# Mutating a nanobody against acetyl-CoA carboxylase

The target is acetyl-CoA carboxylase from Fructilactobacillus fructivorans: MEAIPMNSDVTLAGNEILANIDHLFLRVPRTRYWMMIVNNVFDYEYDWFLSSKKKYQQERSQPLYVISNYDLEFLEAIVNYVGKRNLLTTYYRNFGNLVWPTAQRKIQS

The starting nanobody, numbered sequentially rather than by an antibody scheme, is: QVQLVESGGGLVQAGGSLRLSCAASGLTFSDYNMGWFRQAPGKEREFVAAISWSGSTHYADSVKGRFTISRDNSKNTQYLQMNSLKPEDTAVYYCAAKPGTIGTGPNPYYYWGQGTQVTVSS

Predicted structure:
Amino acid sequence: MEAIPMNSDVTLAGNEILANIDHLFLRVPRTRYWMMIVNNVFDYEYDWFLSSKKKYQQERSQPLYVISNYDLEFLEAIVNYVGKRNLLTTYYRNFGNLVWPTAQRKIQS
Amino acid sequence: QVQLVESGGGLVQAGGSLRLSCAASGLTFSDYNMGWFRQAPGKEREFVAAISWSGSTHYADSVKGRFTISRDNSKNTQYLQMNSLKPEDTAVYYCAAKPGTIGTGPNPYYYWGQGTQVTVSS
Repeated sequence: MEAIPMNSDVTLAGNEILANIDHLFLRVPRTRYWMMIVNNVFDYEYDWFLSSKKKYQQERSQPLYVISNYDLEFLEAIVNYVGKRNLLTTYYRNFGNLVWPTAQRKIQS
Repeated sequence: QVQLVESGGGLVQAGGSLRLSCAASGLTFSDYNMGWFRQAPGKEREFVAAISWSGSTHYADSVKGRFTISRDNSKNTQYLQMNSLKPEDTAVYYCAAKPGTIGTGPNPYYYWGQGTQVTVSS
């Protein structure tokens, strides 16, 4: 019984996220950048944002990607994929006490 | 300064149609979840419809199949197409917005318009 290959969907999502980061991450002086991943429990999806804060200005969050496959193991795979290829710090919203299924660590920023 | 300005309200006969618009300024519109609420005299403000930054839509049961929410990010505008209107739809309709990072659930919307009156006569 052969397993269905899983990496193509993870790689496709991850590469789209990375491409969108490259497009939006302008490295503007005096601006902090980070990723925000939102557990959208109402729509059963994970929403990814590139967030930024310029000194003395309001925070901005620009959409990167929507993961409509509402499976925490799938999210974990994409987070690992993107994290190996990007140095931005990732923060998480609405994950409460959830634990990464593979890493077995609490999902916290 | 964030502003949300509704337009398109008015008086319409039962069974008729009306299209509301909400033009937004002072925010990066494409990053926001948008919504419509309404309040009839003597009643609590109630949810009508929402459209997320990604285009996902949600409707109150009382308007499903009759109302359609949409957005045009190039015009910083959301719309509410209201068909098959009933006298029960009479209310002040409010445009609302919240950042995409807050999620698409019912709470809380951060920015509100001043409202546009919709009156449906029998």

All structures and binding outcomes here are computed predictions, not measurements.

## Threonine 101 to valine, threonine 104 to serine

True or false: these mutations change the starting design's predicted binding very little?

False; predicted binding improves. In the binder's CDR3 loop, Val101 gives up a side-chain hydrogen bond to the target's Arg93 but keeps the backbone one, and its packing extends from Phe49 to Met36 and Ser61. Ser104 stops packing against the target's Asp43 but still hydrogen-bonds to it and to Asn40. Either mutation could supply the gain, and both pass into the running best.

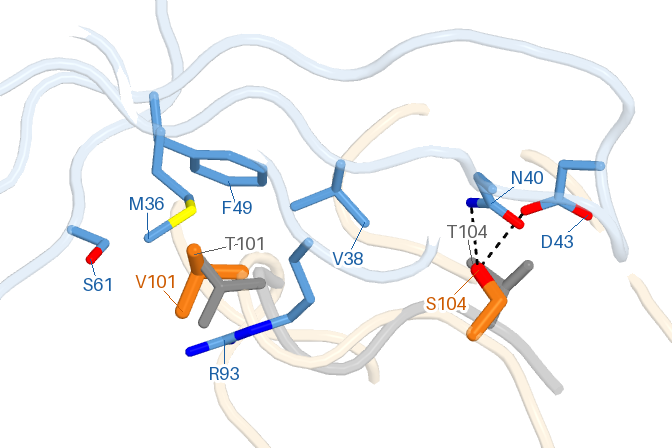
Threonine 101 to valine and threonine 104 to serine, with old side chains gray, new ones orange, and target residues including Asn40, Phe49 and Arg93 blue. Each close-up shows one of several predicted models, with close polar atoms joined by dashes; the text goes by what most predictions agree on, which may be fewer bonds.

## Valine 101 to tryptophan, serine 104 to histidine, tyrosine 111 to asparagine

How does modelled binding shift, if at all, with this mutant?

It shifts sharply downward, and no reliable bound arrangement emerges. The larger rings may not fit where Val101 meets the target's Met36 and Phe49, or where Ser104 bonds to Asn40 and Asp43. The binder's Tyr111 only grazes the target's Gln58, though its replacement could also matter.

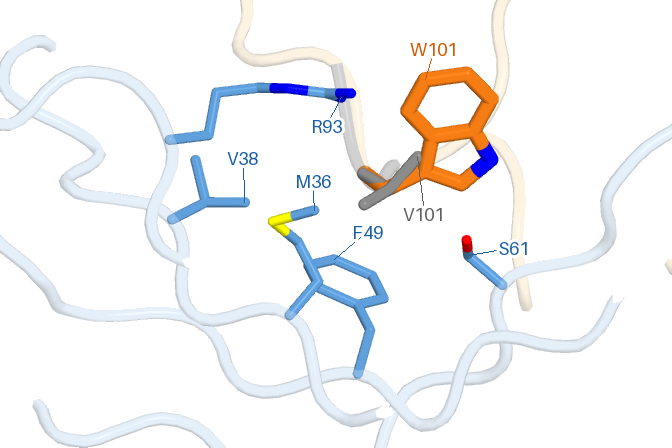
Valine 101 to tryptophan, overlaid on the earlier pose beside the target's Met36, Phe49 and Arg93.

## Threonine 28 to aspartate, serine 52 to histidine, valine 101 to threonine

Would these mutations hurt the binder's predicted grip?

No, they are expected to improve it. Asp28 turns a hydrogen bond with the target's positively charged Arg60 into a salt bridge. Where Ser52 merely brushes the target's Asp43, the longer His52 hydrogen-bonds to Asp47. Thr101 regains its side-chain bond to the target's Arg93 and rests against Val38 and Phe49, while the binder's Asp31 loses its packing with Pro63.

The added polar contacts plausibly drive the gain, although no mutation is tested alone. This mutant becomes the running best.

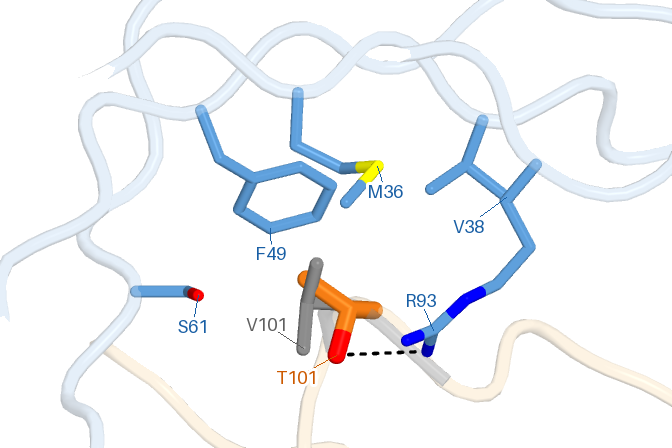
Valine 101 to threonine, with the target's Val38, Phe49 and Arg93.

## Threonine 101 to valine, serine 104 to proline

Is this mutant predicted to bind more tightly than the running best?

No; predicted binding is weaker. Val101 again trades the side-chain bond to the target's Arg93 for packing with Met36 and Ser61. Pro104 lies against the target's Asn40 and Phe42 but, lacking a hydroxyl, loses serine's hydrogen bonds to Asn40 and Asp43. Since Val101 appears in an earlier improvement, proline is the likelier cause.

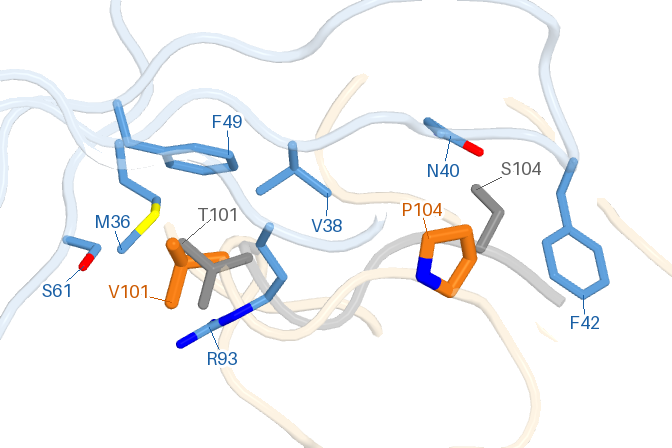
Threonine 101 to valine and serine 104 to proline, with the target's Asn40, Phe42, Phe49 and Arg93.

## Aspartate 31 to glycine, tryptophan 53 to serine

True or false: compared with the running best, this pair changes computed binding very little?

False; computed binding deteriorates badly, and the binder cannot be placed with confidence. In the running best, Asp31 forms a salt bridge with the target's Arg60, and Trp53 spreads over Asp47, Phe49, Pro63 and Val66. Glycine has no charge and serine no broad ring, so either loss might remove an anchor.

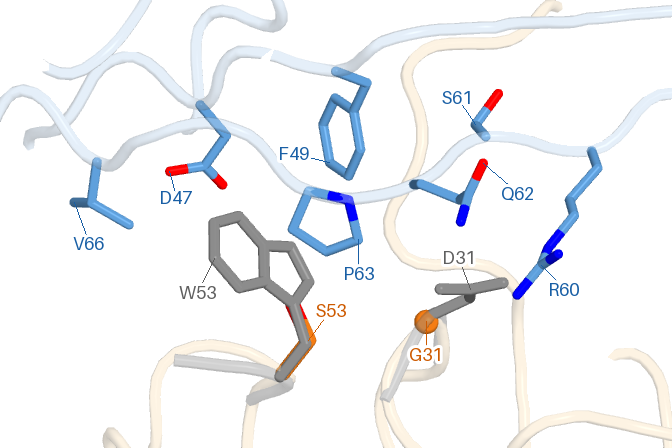
Tryptophan 53 to serine and aspartate 31 to glycine, overlaid on the earlier pose near the target's Phe49, Arg60 and Pro63.

## Histidine 52 to serine, glycine 105 to lysine

Can you tell me which way, if either, predicted binding moves with these mutations?

It moves far downward, leaving no dependable model of the complex. Serine is probably too short to keep His52's bond to the target's Asp47, yet earlier designs dock with Ser52. That casts suspicion on Lys105, which puts a long, charged side chain where glycine skims the target's Phe42.

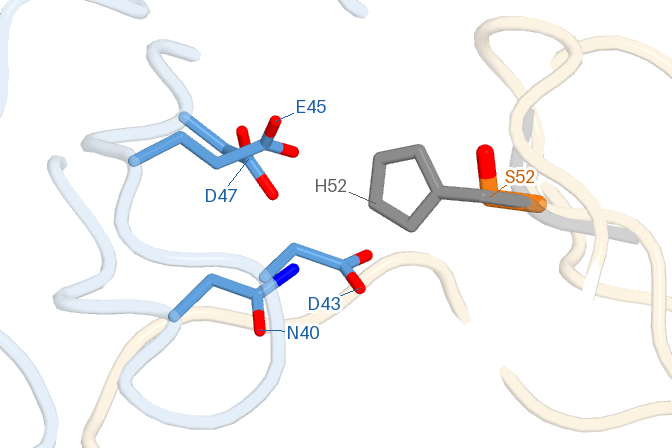
Histidine 52 to serine, overlaid on the earlier pose beside the target's Asn40, Asp43 and Asp47.

## Aspartate 28 to tryptophan, aspartate 31 to tryptophan, histidine 58 to arginine

Would this mutant loosen the binder's modelled hold on the target?

Yes, it is predicted to weaken binding greatly, and its placement is uncertain. The binder's aspartates pair with the target's Arg60, which bulky, neutral tryptophans cannot do by charge. Arginine also replaces the His58 ring that sits against the target's Phe42 and bonds to Asp43. The lost salt bridges are a plausible cause, though not an isolated one.

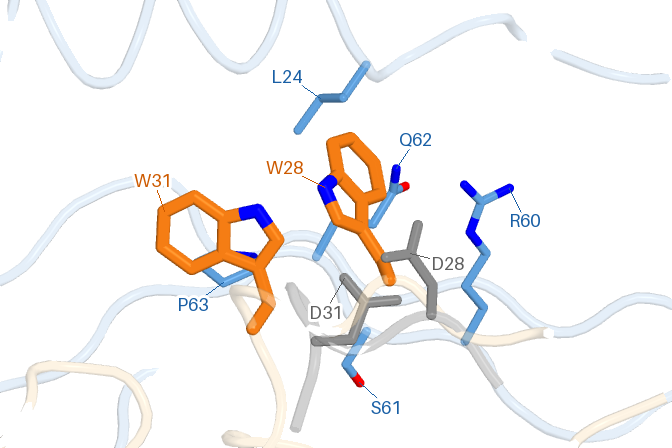
Aspartate 28 to tryptophan and aspartate 31 to tryptophan, with the target's Arg60, Gln62 and Pro63.

## Serine 54 to glutamate, threonine 101 to methionine, glycine 105 to valine

Should we expect tighter binding from this mutant than from the running best?

No; predicted binding is much weaker, with no trustworthy docking. Methionine lacks the hydroxyl that Thr101 offers the target's Arg93. Glu54 may be repelled by the target's nearby Glu45, and Val105 may crowd Phe42, but these effects cannot be separated.

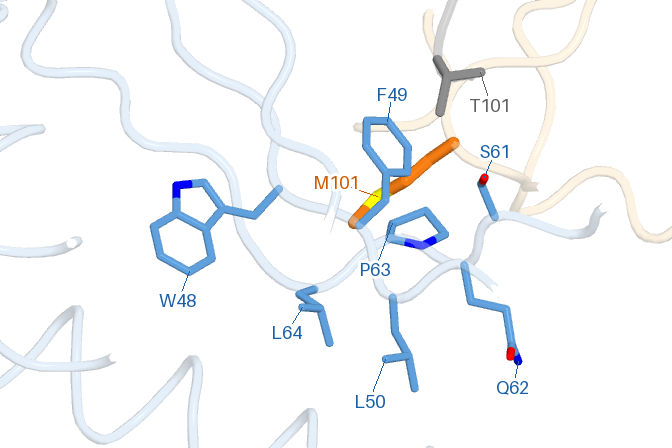
Threonine 101 to methionine, overlaid on the earlier pose near the target's Phe49, Ser61 and Pro63.

## Histidine 58 to tryptophan, isoleucine 102 to glutamate, serine 104 to aspartate

True or false: these mutations leave predicted binding about where it is?

False; it deteriorates steeply, and the prediction settles on no clear complex. The binder's His58 and Ser104 hydrogen-bond to the target's Asp43, so Asp104 would bring like charges together, while Trp58 may be too large beside Phe42. Glu102 replaces a residue at the fringe of the target's Arg93, and its effect is unclear.

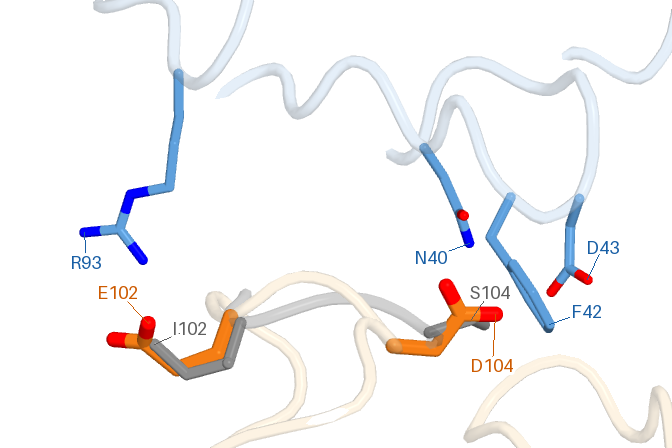
Serine 104 to aspartate and isoleucine 102 to glutamate, overlaid on the earlier pose with the target's Asn40, Asp43 and Arg93.

## Isoleucine 102 to serine

How does computed binding respond, if at all, to this mutation?

It shifts upward. Isoleucine and serine alike make only glancing contact with the target's Arg93, so the contacts here do not explain the gain. A small polar residue may simply suit this part of the loop better than a greasy one. Ser102 joins the running best.

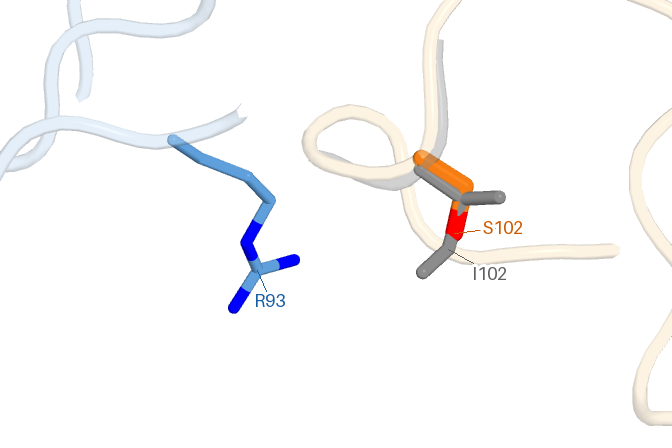
Isoleucine 102 to serine, beside the target's Arg93.

## Serine 54 to valine

Would this mutation cost the binder any of its predicted grip?

Yes, it is expected to weaken binding severely, and no convincing bound structure remains. Ser54 only brushes the target's Glu45 and Val66, which hardly accounts for so large a loss. Branched, nonpolar valine may crowd the site or distort the loop carrying the binder's Trp53. Even a lightly contacting position can be sensitive.

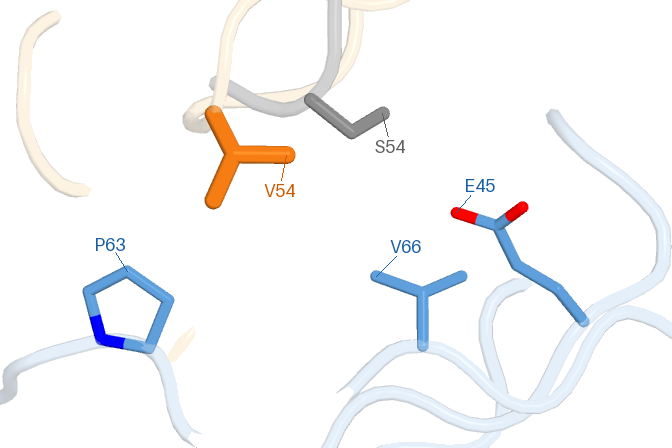
Serine 54 to valine, with the target's Glu45, Pro63 and Val66.

## Threonine 101 to asparagine, glycine 103 to leucine

In the prediction, does this mutant hold the target more tightly than the running best?

No; modelled binding is far weaker, and the binder's position is unresolved. Asparagine can form hydrogen bonds, but lacks the methyl group that probably helps Thr101 nestle against the target's Val38 and Phe49. Leu103 adds bulk next to the target's Asn40 and may restrict a backbone shape that glycine allows.

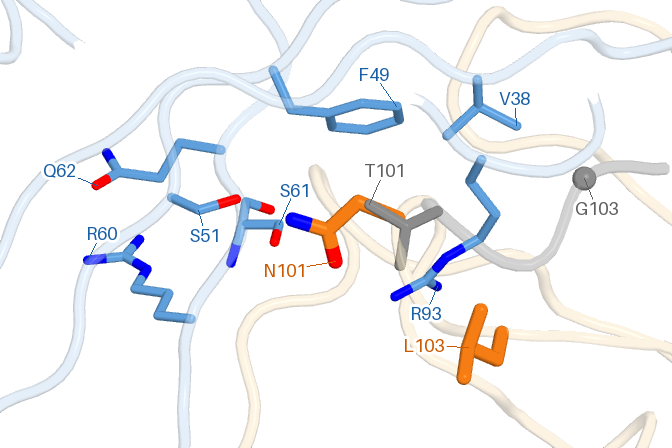
Threonine 101 to asparagine and glycine 103 to leucine, overlaid on the earlier pose near the target's Val38, Phe49 and Arg93.

## Aspartate 28 to glutamate, histidine 58 to tyrosine, glycine 103 to asparagine

True or false: this mutant differs little from the running best in predicted binding?

False; predicted binding falls a long way. Glu28 keeps the negative charge but loses the salt bridge, scarcely reaching the target's Arg60. Tyr58 still bonds to the target's Asp43 but no longer lies against Phe42, which Asn103 now contacts.

Elsewhere, the binder's His52 loses a hydrogen bond it makes to the target's Asn40 in the running best, and Thr101 loses its backbone bond to Arg93. These losses at unchanged residues suggest that the loops shift.

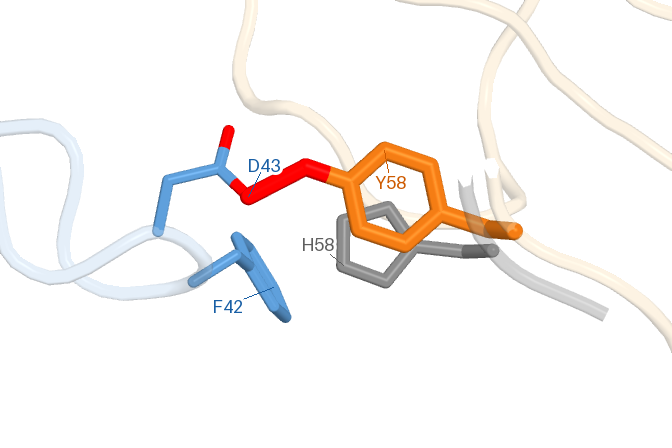
Histidine 58 to tyrosine, with the target's Phe42 and Asp43.

## Histidine 52 to glutamine, serine 104 to threonine

Could you say how modelled binding shifts, if it does, with this pair?

It shifts strongly downward, with no credible placement on the target. His52 bonds to the target's Asn40 and Asp47, and flexible glutamine may not reproduce the ring's geometry. Thr104 adds a methyl where serine fits among the target's Asn40, Phe42 and Asp43. The starting design accommodates Thr104, so the trouble may lie with glutamine or with the combination.

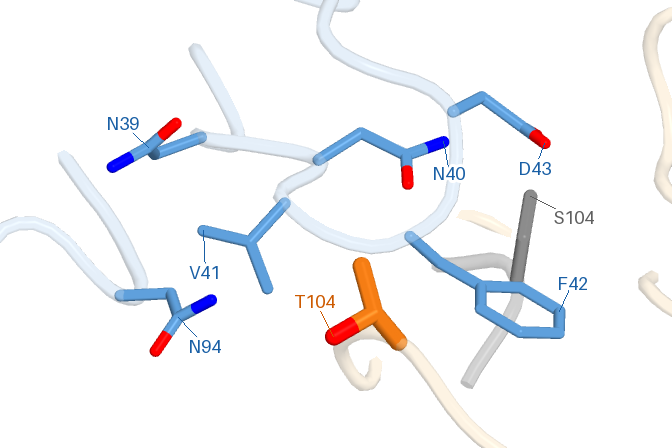
Serine 104 to threonine, with the target's Asn40, Phe42 and Asp43.

## Serine 30 to tryptophan, serine 104 to methionine, glycine 105 to arginine

Would these mutations harm the binder's expected grip?

Yes, they weaken predicted binding drastically, and no well-defined complex results. Methionine cannot replace Ser104's hydroxyl bonds to the target's Asn40 and Asp43. Trp30 and Arg105 put large side chains where small residues skirt the target's Pro63 and Phe42, respectively, so crowding may contribute.

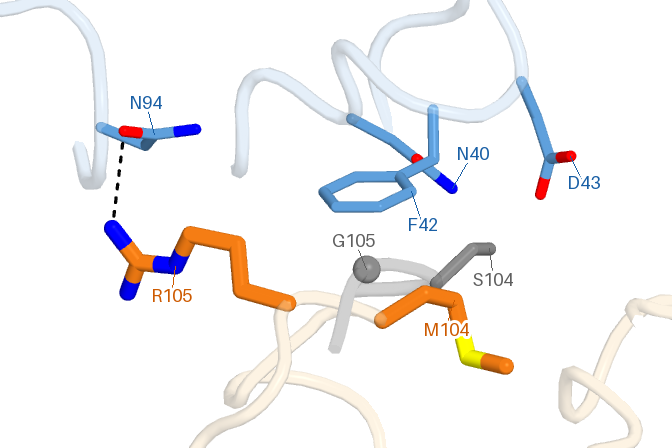
Serine 104 to methionine and glycine 105 to arginine, with the target's Asn40, Phe42 and Asp43.

## Histidine 52 to serine, glycine 100 to arginine, serine 104 to threonine

Is computed binding tighter for this mutant than for the running best?

No; it is much weaker, and the bound arrangement is in doubt. Ser52 probably forfeits histidine's bonds to the target's Asn40 and Asp47, and Thr104 may disturb the fit at Asp43. Both occur in the starting design, however, so Arg100 may add its own penalty by bringing bulk and charge beside the target's nonpolar Phe49.

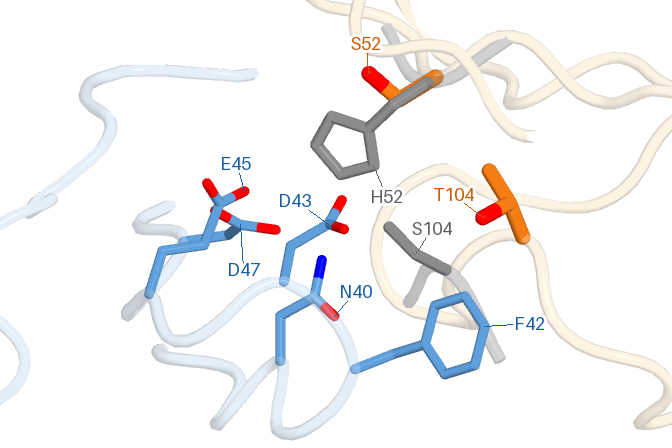
Serine 104 to threonine and histidine 52 to serine, overlaid on the earlier pose with the target's Asn40, Asp43 and Asp47.

## What does this target want from a binder?

The best design overall carries threonine 28 to aspartate, serine 52 to histidine, isoleucine 102 to serine and threonine 104 to serine, with position 101 back at threonine. It is predicted to bind far better than the starting design, and its interface is modelled with confidence.

Its sequence is: QVQLVESGGGLVQAGGSLRLSCAASGLDFSDYNMGWFRQAPGKEREFVAAIHWSGSTHYADSVKGRFTISRDNSKNTQYLQMNSLKPEDTAVYYCAAKPGTSGSGPNPYYYWGQGTQVTVSS

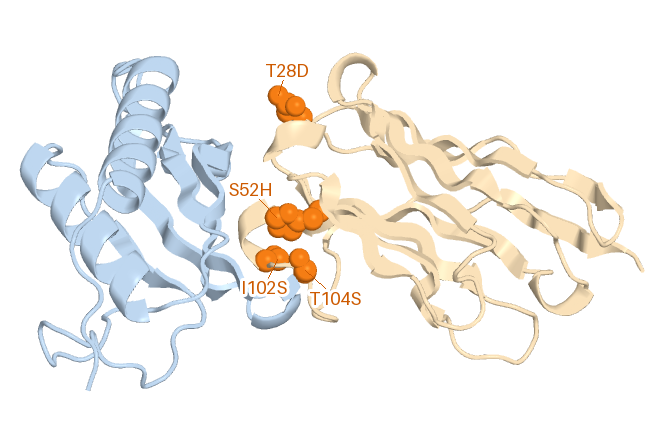
The whole final complex, with the target pale blue, the binder pale orange and side chains that differ from the start as orange spheres.

In CDR1, the predictions favor short acidic side chains, with Asp28 and Asp31 forming salt bridges to the target's Arg60. In CDR2 they favor rings: His52 bonds to the target's Asn40 and Asp47, Trp53 covers Asp47, Phe49, Pro63 and Val66, and His58 rests on Phe42 while bonding to Asp43.

In CDR3 they favor small hydroxyl-bearing residues. Thr101 packs against the target's Val38 and Phe49 and bonds to Arg93, although similarly sized valine also docks there. Ser104 bonds to the target's Asn40 and Asp43, and Ser102 is preferred to isoleucine despite little contact. Farther along the loop, Tyr111 hydrogen-bonds to the target's Gln58.

The predictions disfavor valine at binder position 54, along with mutants that strip the acids facing Arg60, shrink Trp53, enlarge residue 101, remove the hydroxyl at 104, or replace the glycines at 100, 103 and 105. Only the results for Val54 and Ser102 come from single mutations, so the other preferences are inferred from combinations.